# Designing a minibinder for a KilAC domain-containing protein

The target, from a Paraburkholderia phage antirepressor KilAC domain-containing protein: MRRSALFEWLQEAGWLHRVEGGGWRATRKAVDAEWAVQRGPVESSWPQITLAGVQEISRRFNVDDPDT

The starting binder, 88 residues long: MKKEEFEKLIKEIEEELKKFGSESGRKLRDAFKEFAEAAERDPSGEISLDPLEDFLEELLKVKNEDGDAKRIAKILKLFVRLLKRFYS

Predicted starting complex, target first:
């Protein structure tokens, strides 16, 4: 799948979950934190990462490696 | 417009990306180039999310394969600064 590394990271972080048919949805946790949004009409929606989400990914990378 | 700061950040990211010599590093550099070109074409500041997510995908592939965690973290921090300039 295209973007498999990104989506697996997001799933392990609790930001996405899989749905029937092999698609992805943003979790309530990620939507409430504004790290992801679910876009489009209900029957064909898709998750999209936000700027705040990218910033949080960066923060987590730097916590795991506190030295720059 | 602070085009100077935007271009400086692009150049800094490109310099860090040059230090990956693998095939996944090449794909990461190409993905960043596509993002930068899309950003430069849109003076209103709106960016397609496809190049952004493609860049993150390739960054994570390099992280998983080559593992220079400090360089990856630095690149992502610079990328966030770049995005903030674009969306501010």
């Amino acid at each position: 799948m295209r973007r498999s590394a990104l989506f697996e990271w997001l799933q392990e972080a609790g930001w996405l979950h899989r749905v029937e048919g092999g698609g992805w949805r943003a979790t309530r946790k990620a939507v409430d934190a504004e790290w992801a949004v679910q876009r489009g009409p209900v029957e064909s929606s898709w998750p999209q990462i936000t700027l705040a989400g990218v910033q949080e990914i960066s923060r987590r990378f730097n916590v795991d490696d506190p030295d720059t | 417009m602070k085009k100077e700061e935007f271009e400086k950040l692009i150049k800094e990211i490109e310099e860090e990306l040059k230090k990956f010599g693998s095939e996944s590093g090449r794909k990461l550099r190409d993905a960043f180039k596509e993002f930068a070109e899309a950003a430069e074409r849109d003076p209103s500041g709106e960016i397609s999310l496809d190049p952004l997510e493609d860049f993150l995908e390739e960054l994570l592939k390099v992280k998983n394969e080559d593992g220079d965690a400090k360089r990856i973290a630095k690149i992502l921090k610079l990328f966030v600064r770049l995005l903030k300039r674009f969306y501010s």

The site combines the target's basic loop residues R2 and R3, a helix carrying A5, L6 and W9, a strand carrying Q48 and I49, and a helical stretch from L51 to N62. The binder meets it with helices 3 and 4. All structures and binding effects here come from computational prediction, not laboratory measurement. Each mutant is made from, and compared with, the template, meaning the best design so far.

1. After E53I, does the binder bind the target more or less avidly? Prediction: Far less avidly, it seems. In helix 3, E53 lies against target R3, L6 and I49, forming a salt bridge with R3 and a hydrogen bond to the I49 backbone. Isoleucine can make neither polar link, which may be why no reliable binding arrangement emerges.

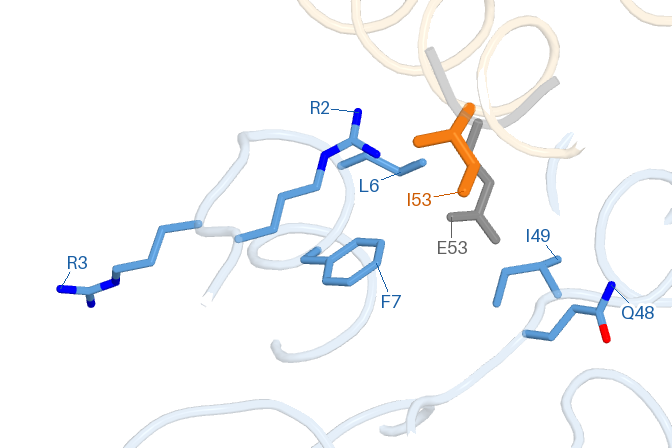
E53I near target R3, L6 and I49, with the old side chain gray, the new one orange and target residues blue. In every panel, a dashed line is a polar contact in that particular model; the discussion ignores those that don't recur across predictions.

2. How would you describe the impact of A73Q on binding? Prediction: Strongly negative, most likely. A73 in helix 4 rests on target F61, whereas glutamine meets N62 instead. Binder F79 gains contact with target V54, but D50 and E53 both lose contacts with target R3. The longer side chain may nudge the whole binder out of place.

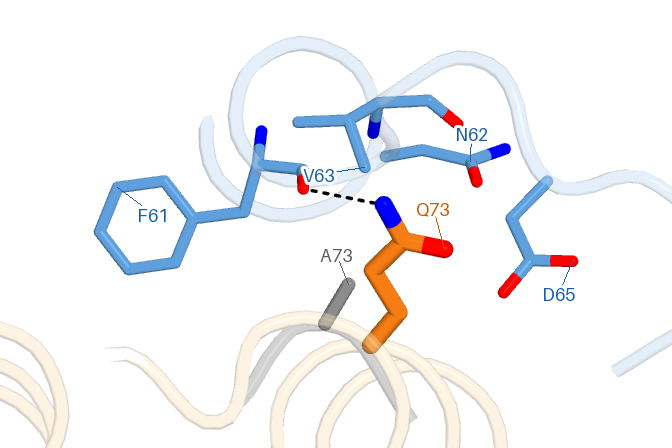
A73Q beside target F61 and N62.

3. Is the E57D, K61E, K77L mutant an improvement over the template? Prediction: No, it is a large step backward. Binder E57 hydrogen-bonds to the backbone of target S4, A5 and L6, while K61 only grazes target A5, and K77 target S58 and N62. The mutant cannot be placed with confidence, so the responsible replacement is unclear.

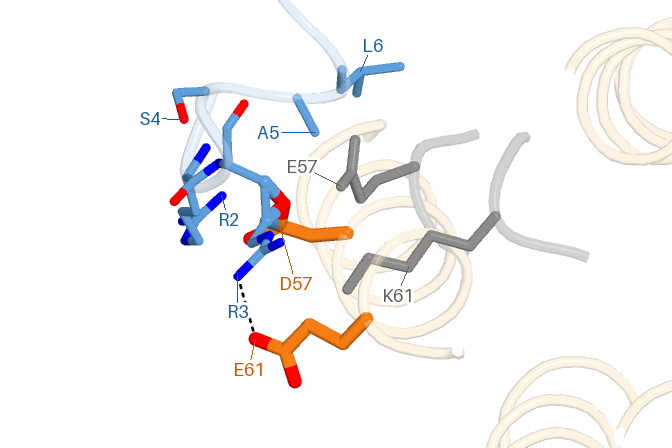
E57D and K61E near target S4, A5 and L6.

4. Would E53M, D54N and E57D hurt how this binder sticks to the target? Prediction: No, likely no real effect. M53 gives up glutamate's polar links but covers target R3, L6, F7 and I49. N54 trades salt bridges with target R2 and R3 for a hydrogen bond to R3, and D57 still bonds to the backbone of target A5 and L6. Added nonpolar contact may offset the lost charge pairs. The template stays.

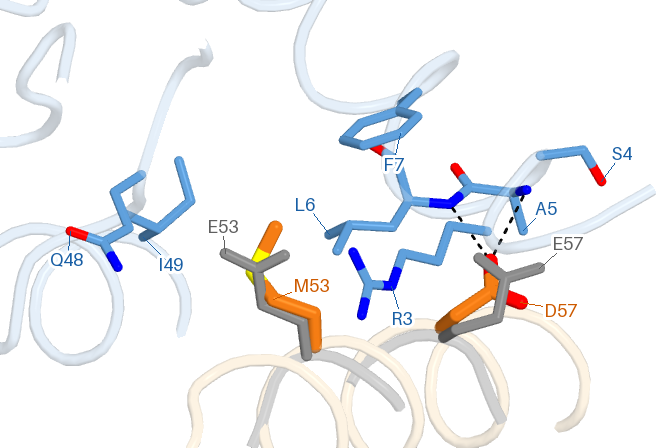
E53M and E57D beside target R3, L6, F7 and I49.

5. Before D54Q, E57F and L60W go on the order sheet, do they hurt binding? Prediction: Yes, binding suffers badly, and no dependable complex emerges. The mutant removes the acids that engage target R2, R3 and the backbone from S4 to L6. It also puts a bulky ring where binder L60 fits among target A5, L6, W9 and F61. Lost polar bonds and crowding are both plausible causes.

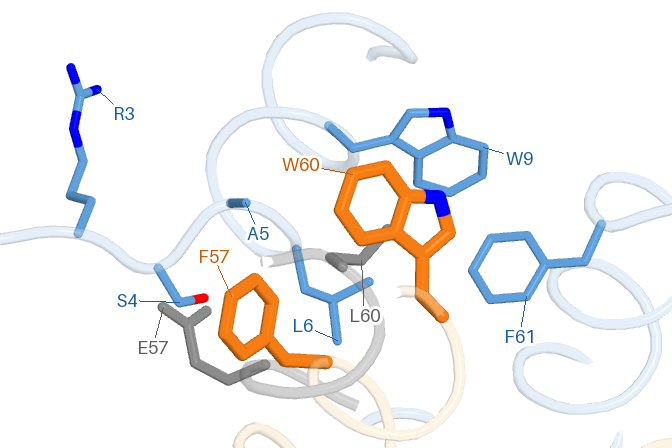
E57F and L60W near target A5, L6, W9 and F61.

6. After L49F, L60T and L76I, is binding more or less avid? Prediction: Much less avid, it seems, with no clear placement. In the template, L49 touches target Q48, L60 sits by target L6 and W9, and L76 covers target I57, S58 and F61. Threonine and isoleucine branch close to the backbone and may fit these helical positions poorly, though neither is tested alone.

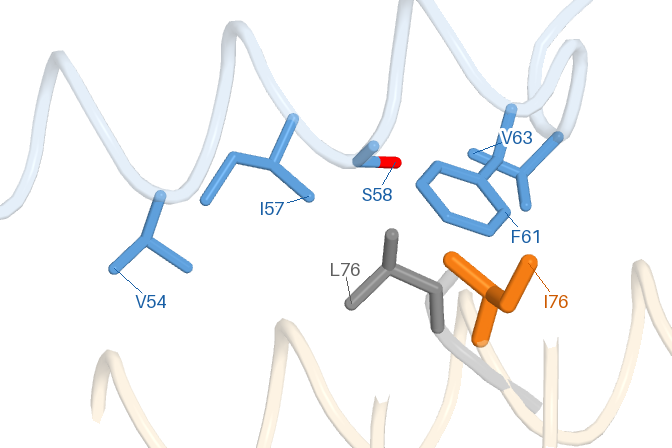
L76I facing target I57, S58 and F61.

7. What is the impact of E53T, D54H and K84R on binding? Prediction: Very negative, most likely. Binder E53 and D54 supply salt bridges to the target's basic loop, and K84 leans on target Q55. The mutant's position is uncertain, but removing both acids without methionine's long nonpolar chain could explain the contrast with mutant 4.

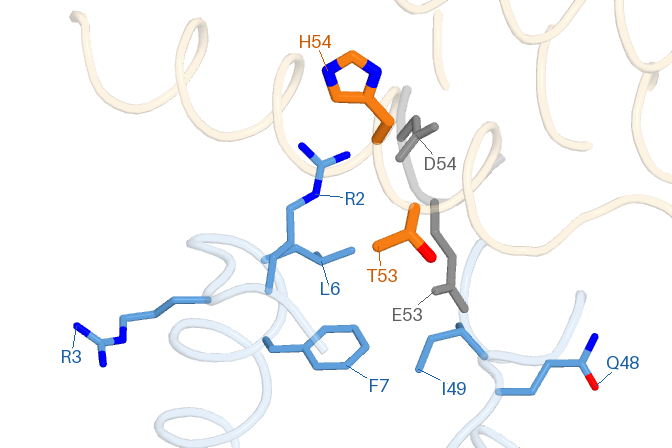
E53T and D54H near target R2, R3 and I49.

8. Is the A73I mutant an improvement over the template? Prediction: No, it is a long step backward, with no trustworthy bound structure. Alanine's methyl group sits against target F61. Since polar glutamine and nonpolar isoleucine both do badly here, size is probably the problem.

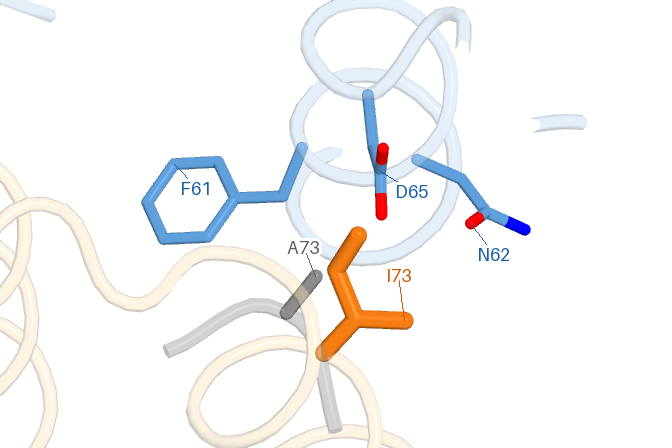
A73I beside target F61 and N62.

9. Would D50Q, L60Y and K61V hurt how the binder sticks? Prediction: Yes, they are expected to hurt greatly. Q50 loses aspartate's salt bridge and backbone hydrogen bond with target R3, and V61 makes no lasting contact. Y60 keeps leucine's partners, yet binder E53 no longer nestles against target R3, L6 and I49. This suggests that helix 3 sits less snugly.

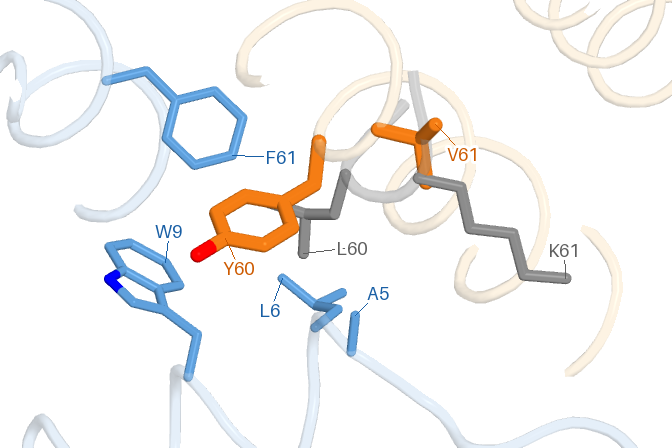
L60Y and K61V near target A5, L6, W9 and F61.

10. Before L49A is ordered, does it hurt binding? Prediction: No, it actually helps. This helix 3 position touches target Q48 with either side chain, so the contacts do not explain the gain. Alanine favors helices and may fit more easily beside the target's strand. This mutant becomes the template.

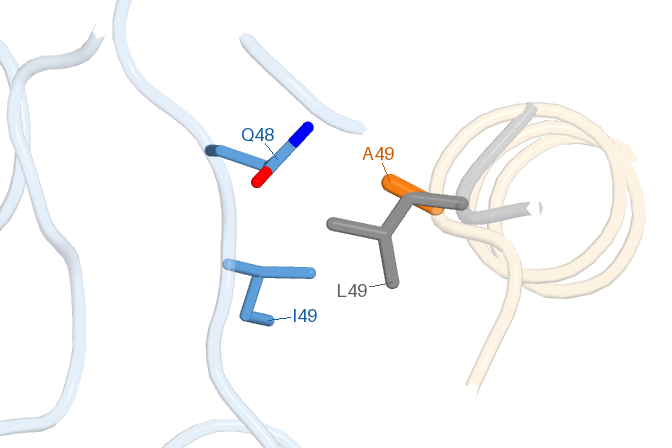
L49A beside target Q48 and I49.

11. After E57D, L60M and A69R, does the binder hold on more or less avidly? Prediction: More avidly, it seems. The shorter D57 drops the bond to target S4 but keeps those to the A5 and L6 backbone, where an acid suits the exposed amides at a helix's start. Flexible M60 keeps leucine's partners. Where A69 has no steady contact, R69 bonds to the backbone of target R60 and lies against F61. Target V54 gains binder F79 and loses L56. No replacement can be credited alone, and all three join L49A in the template.

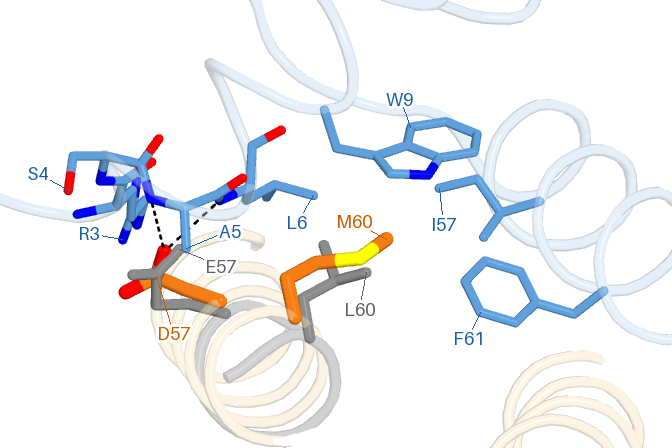
E57D and L60M near target A5, L6, W9 and F61.

12. How would you describe the impact of D54N, M60F and R69E? Prediction: Negligible, most likely. N54 again swaps salt bridges for a hydrogen bond to target R3, and F60 keeps methionine's partners. E69 loses touch with target R60 and F61, while binder K77 picks up target N62. Either the lost contacts are dispensable or other changes compensate. The template is unchanged.

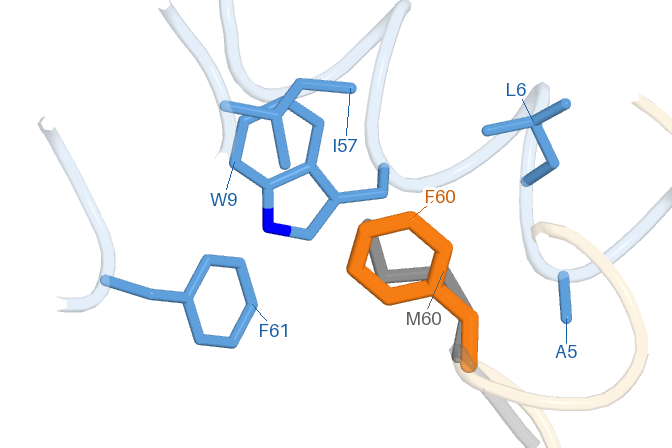
M60F among target A5, L6, W9 and F61.

13. Is the D50Y mutant an improvement over the template? Prediction: No, it is a step backward. Tyrosine lies along target R2 and R3, hydrogen-bonds to R2 and preserves the backbone bond with R3. The salt bridge disappears, however, suggesting that charge is worth more here than added contact.

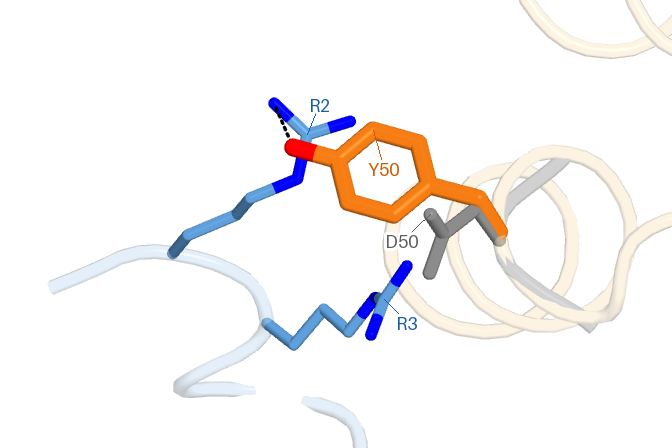
D50Y beside target R2 and R3.

14. Would G21K hurt how the binder sticks to the target? Prediction: No, it likely makes no real difference. Neither glycine nor lysine in this binder loop keeps contact with the target, which fits the neutral result. The template retains glycine.

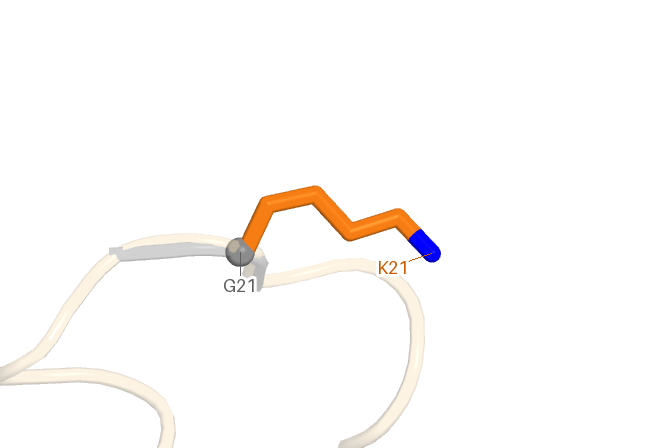
G21K, with no target residue close enough to draw.

15. Before D50W goes on the order sheet, does it hurt binding? Prediction: Yes, binding suffers. Tryptophan rests on target R2 and R3 but loses both the salt bridge and the backbone hydrogen bond, and binder L56 parts from target I49. As with tyrosine, an aromatic ring seems a poor substitute for the acid.

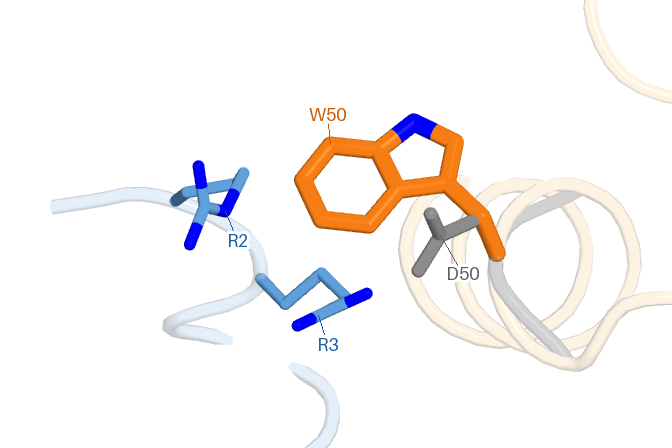
D50W beside target R2 and R3.

16. After D57W, A73I and V80Y, is binding more or less avid? Prediction: Far less avid, it seems, and no convincing complex forms. Larger side chains replace D57 at the backbone of target A5 and L6, A73 at target F61 and N62, and V80 at target V54 and Q55. Crowding is plausible, and mutant 8 suggests that A73I could suffice.

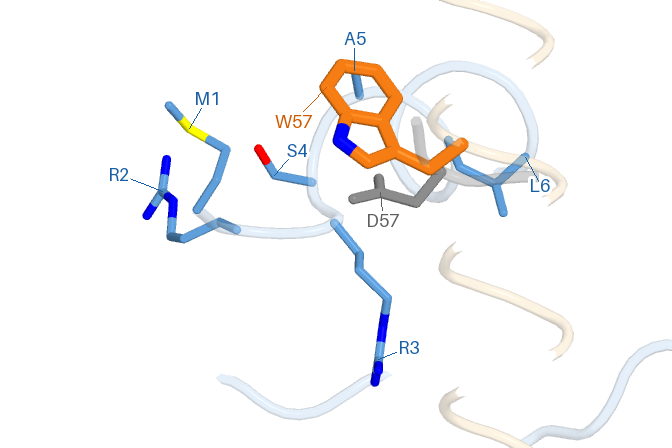
D57W near target R3, S4, A5 and L6.

17. What is the impact of E53A, K61W and V80R on binding? Prediction: Negative, most likely. A53 loses glutamate's polar links and only brushes the target. W61 reaches target R2, R3 and A5, while R80 leaves target V54 and Q55 to bond with the S58 and F61 backbone. The binder shifts, separating its D50 from target R3 and bringing its K27 near the like-charged target R2. The new contacts apparently fail to repay these costs.

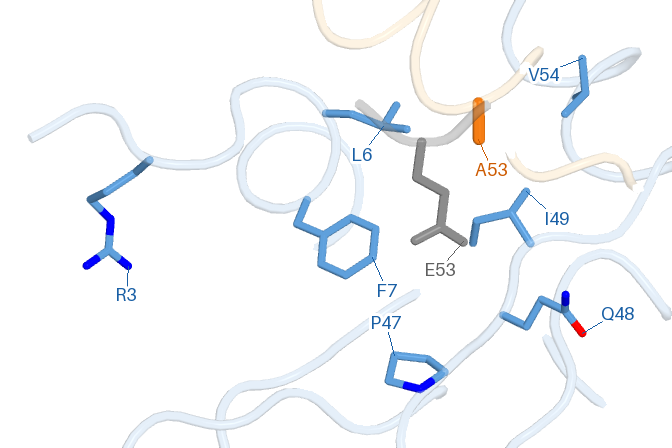
E53A near target R3, L6, I49 and V54.

18. Is the D57E, M60L, V80I mutant an improvement over the template? Prediction: No, it is a major step backward. E57 keeps the backbone bonds to target A5 and L6, and I80 keeps valine's partners. However, L60 lacks methionine's contact with target L6, and binder E53 and L56 both lose target I49. Small changes in shape may together pull helix 3 off the strand.

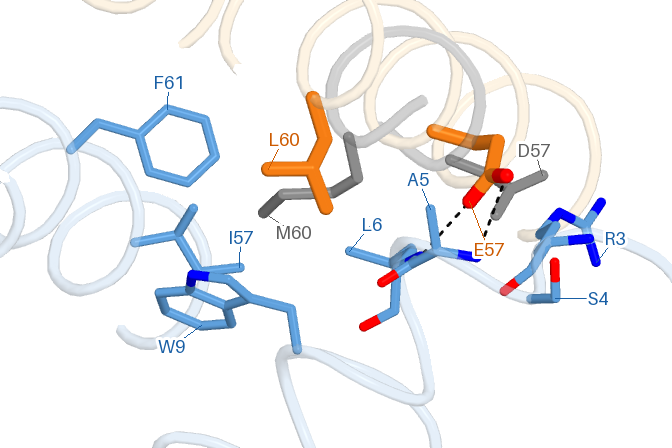
D57E and M60L near target A5, L6, W9 and F61.

19. Would V80Q hurt how the binder sticks? Prediction: Yes, it is expected to hurt. V80 in helix 4 covers target V54 and Q55, but glutamine keeps only Q55. Binder F79 also loses target V54, and L56 loses target I49. A compact nonpolar side chain probably suits this patch better.

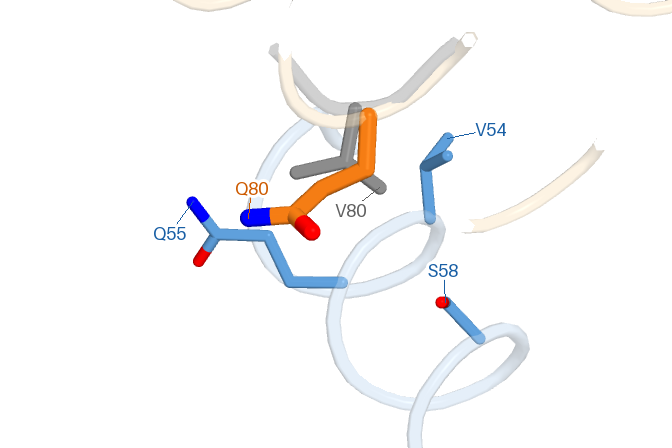
V80Q facing target V54, Q55 and S58.

The best design is mutant 11, which carries L49A, E57D, L60M and A69R and is predicted to bind far better than the start, with a confidently modelled interface: MKKEEFEKLIKEIEEELKKFGSESGRKLRDAFKEFAEAAERDPSGEISADPLEDFLDELMKVKNEDGDRKRIAKILKLFVRLLKRFYS

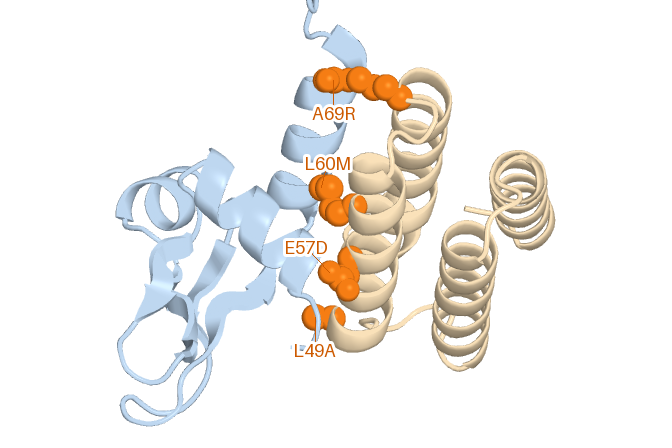
The final complex, with the target pale blue, the binder pale orange and side chains that differ from the start as orange spheres.

The predictions favor a binder that offers acids to target R2 and R3 and nonpolar side chains to the neighboring helices. On helix 3, that means D50 paired with target R3, E53 linking target R3 to the I49 backbone, and D57 at the backbone of target A5 and L6. Alanine is preferred to leucine at 49, and methionine at 60 fits among target A5, L6, W9 and F61. Binder M53, N54 and F60 appear tolerable, though they are seen only alongside other replacements.

On helix 4, the predictions favor a small A73 against target F61 and a compact, nonpolar V80 against target V54, with binder I72, L76, F79, L83 and Y87 completing the face. R69 adds contacts but may not be essential. The changes to avoid are aromatic rings at 50, isoleucine at 53, larger side chains at 73, glutamine at 80 and, judging only from combined replacements, bulky rings at 57.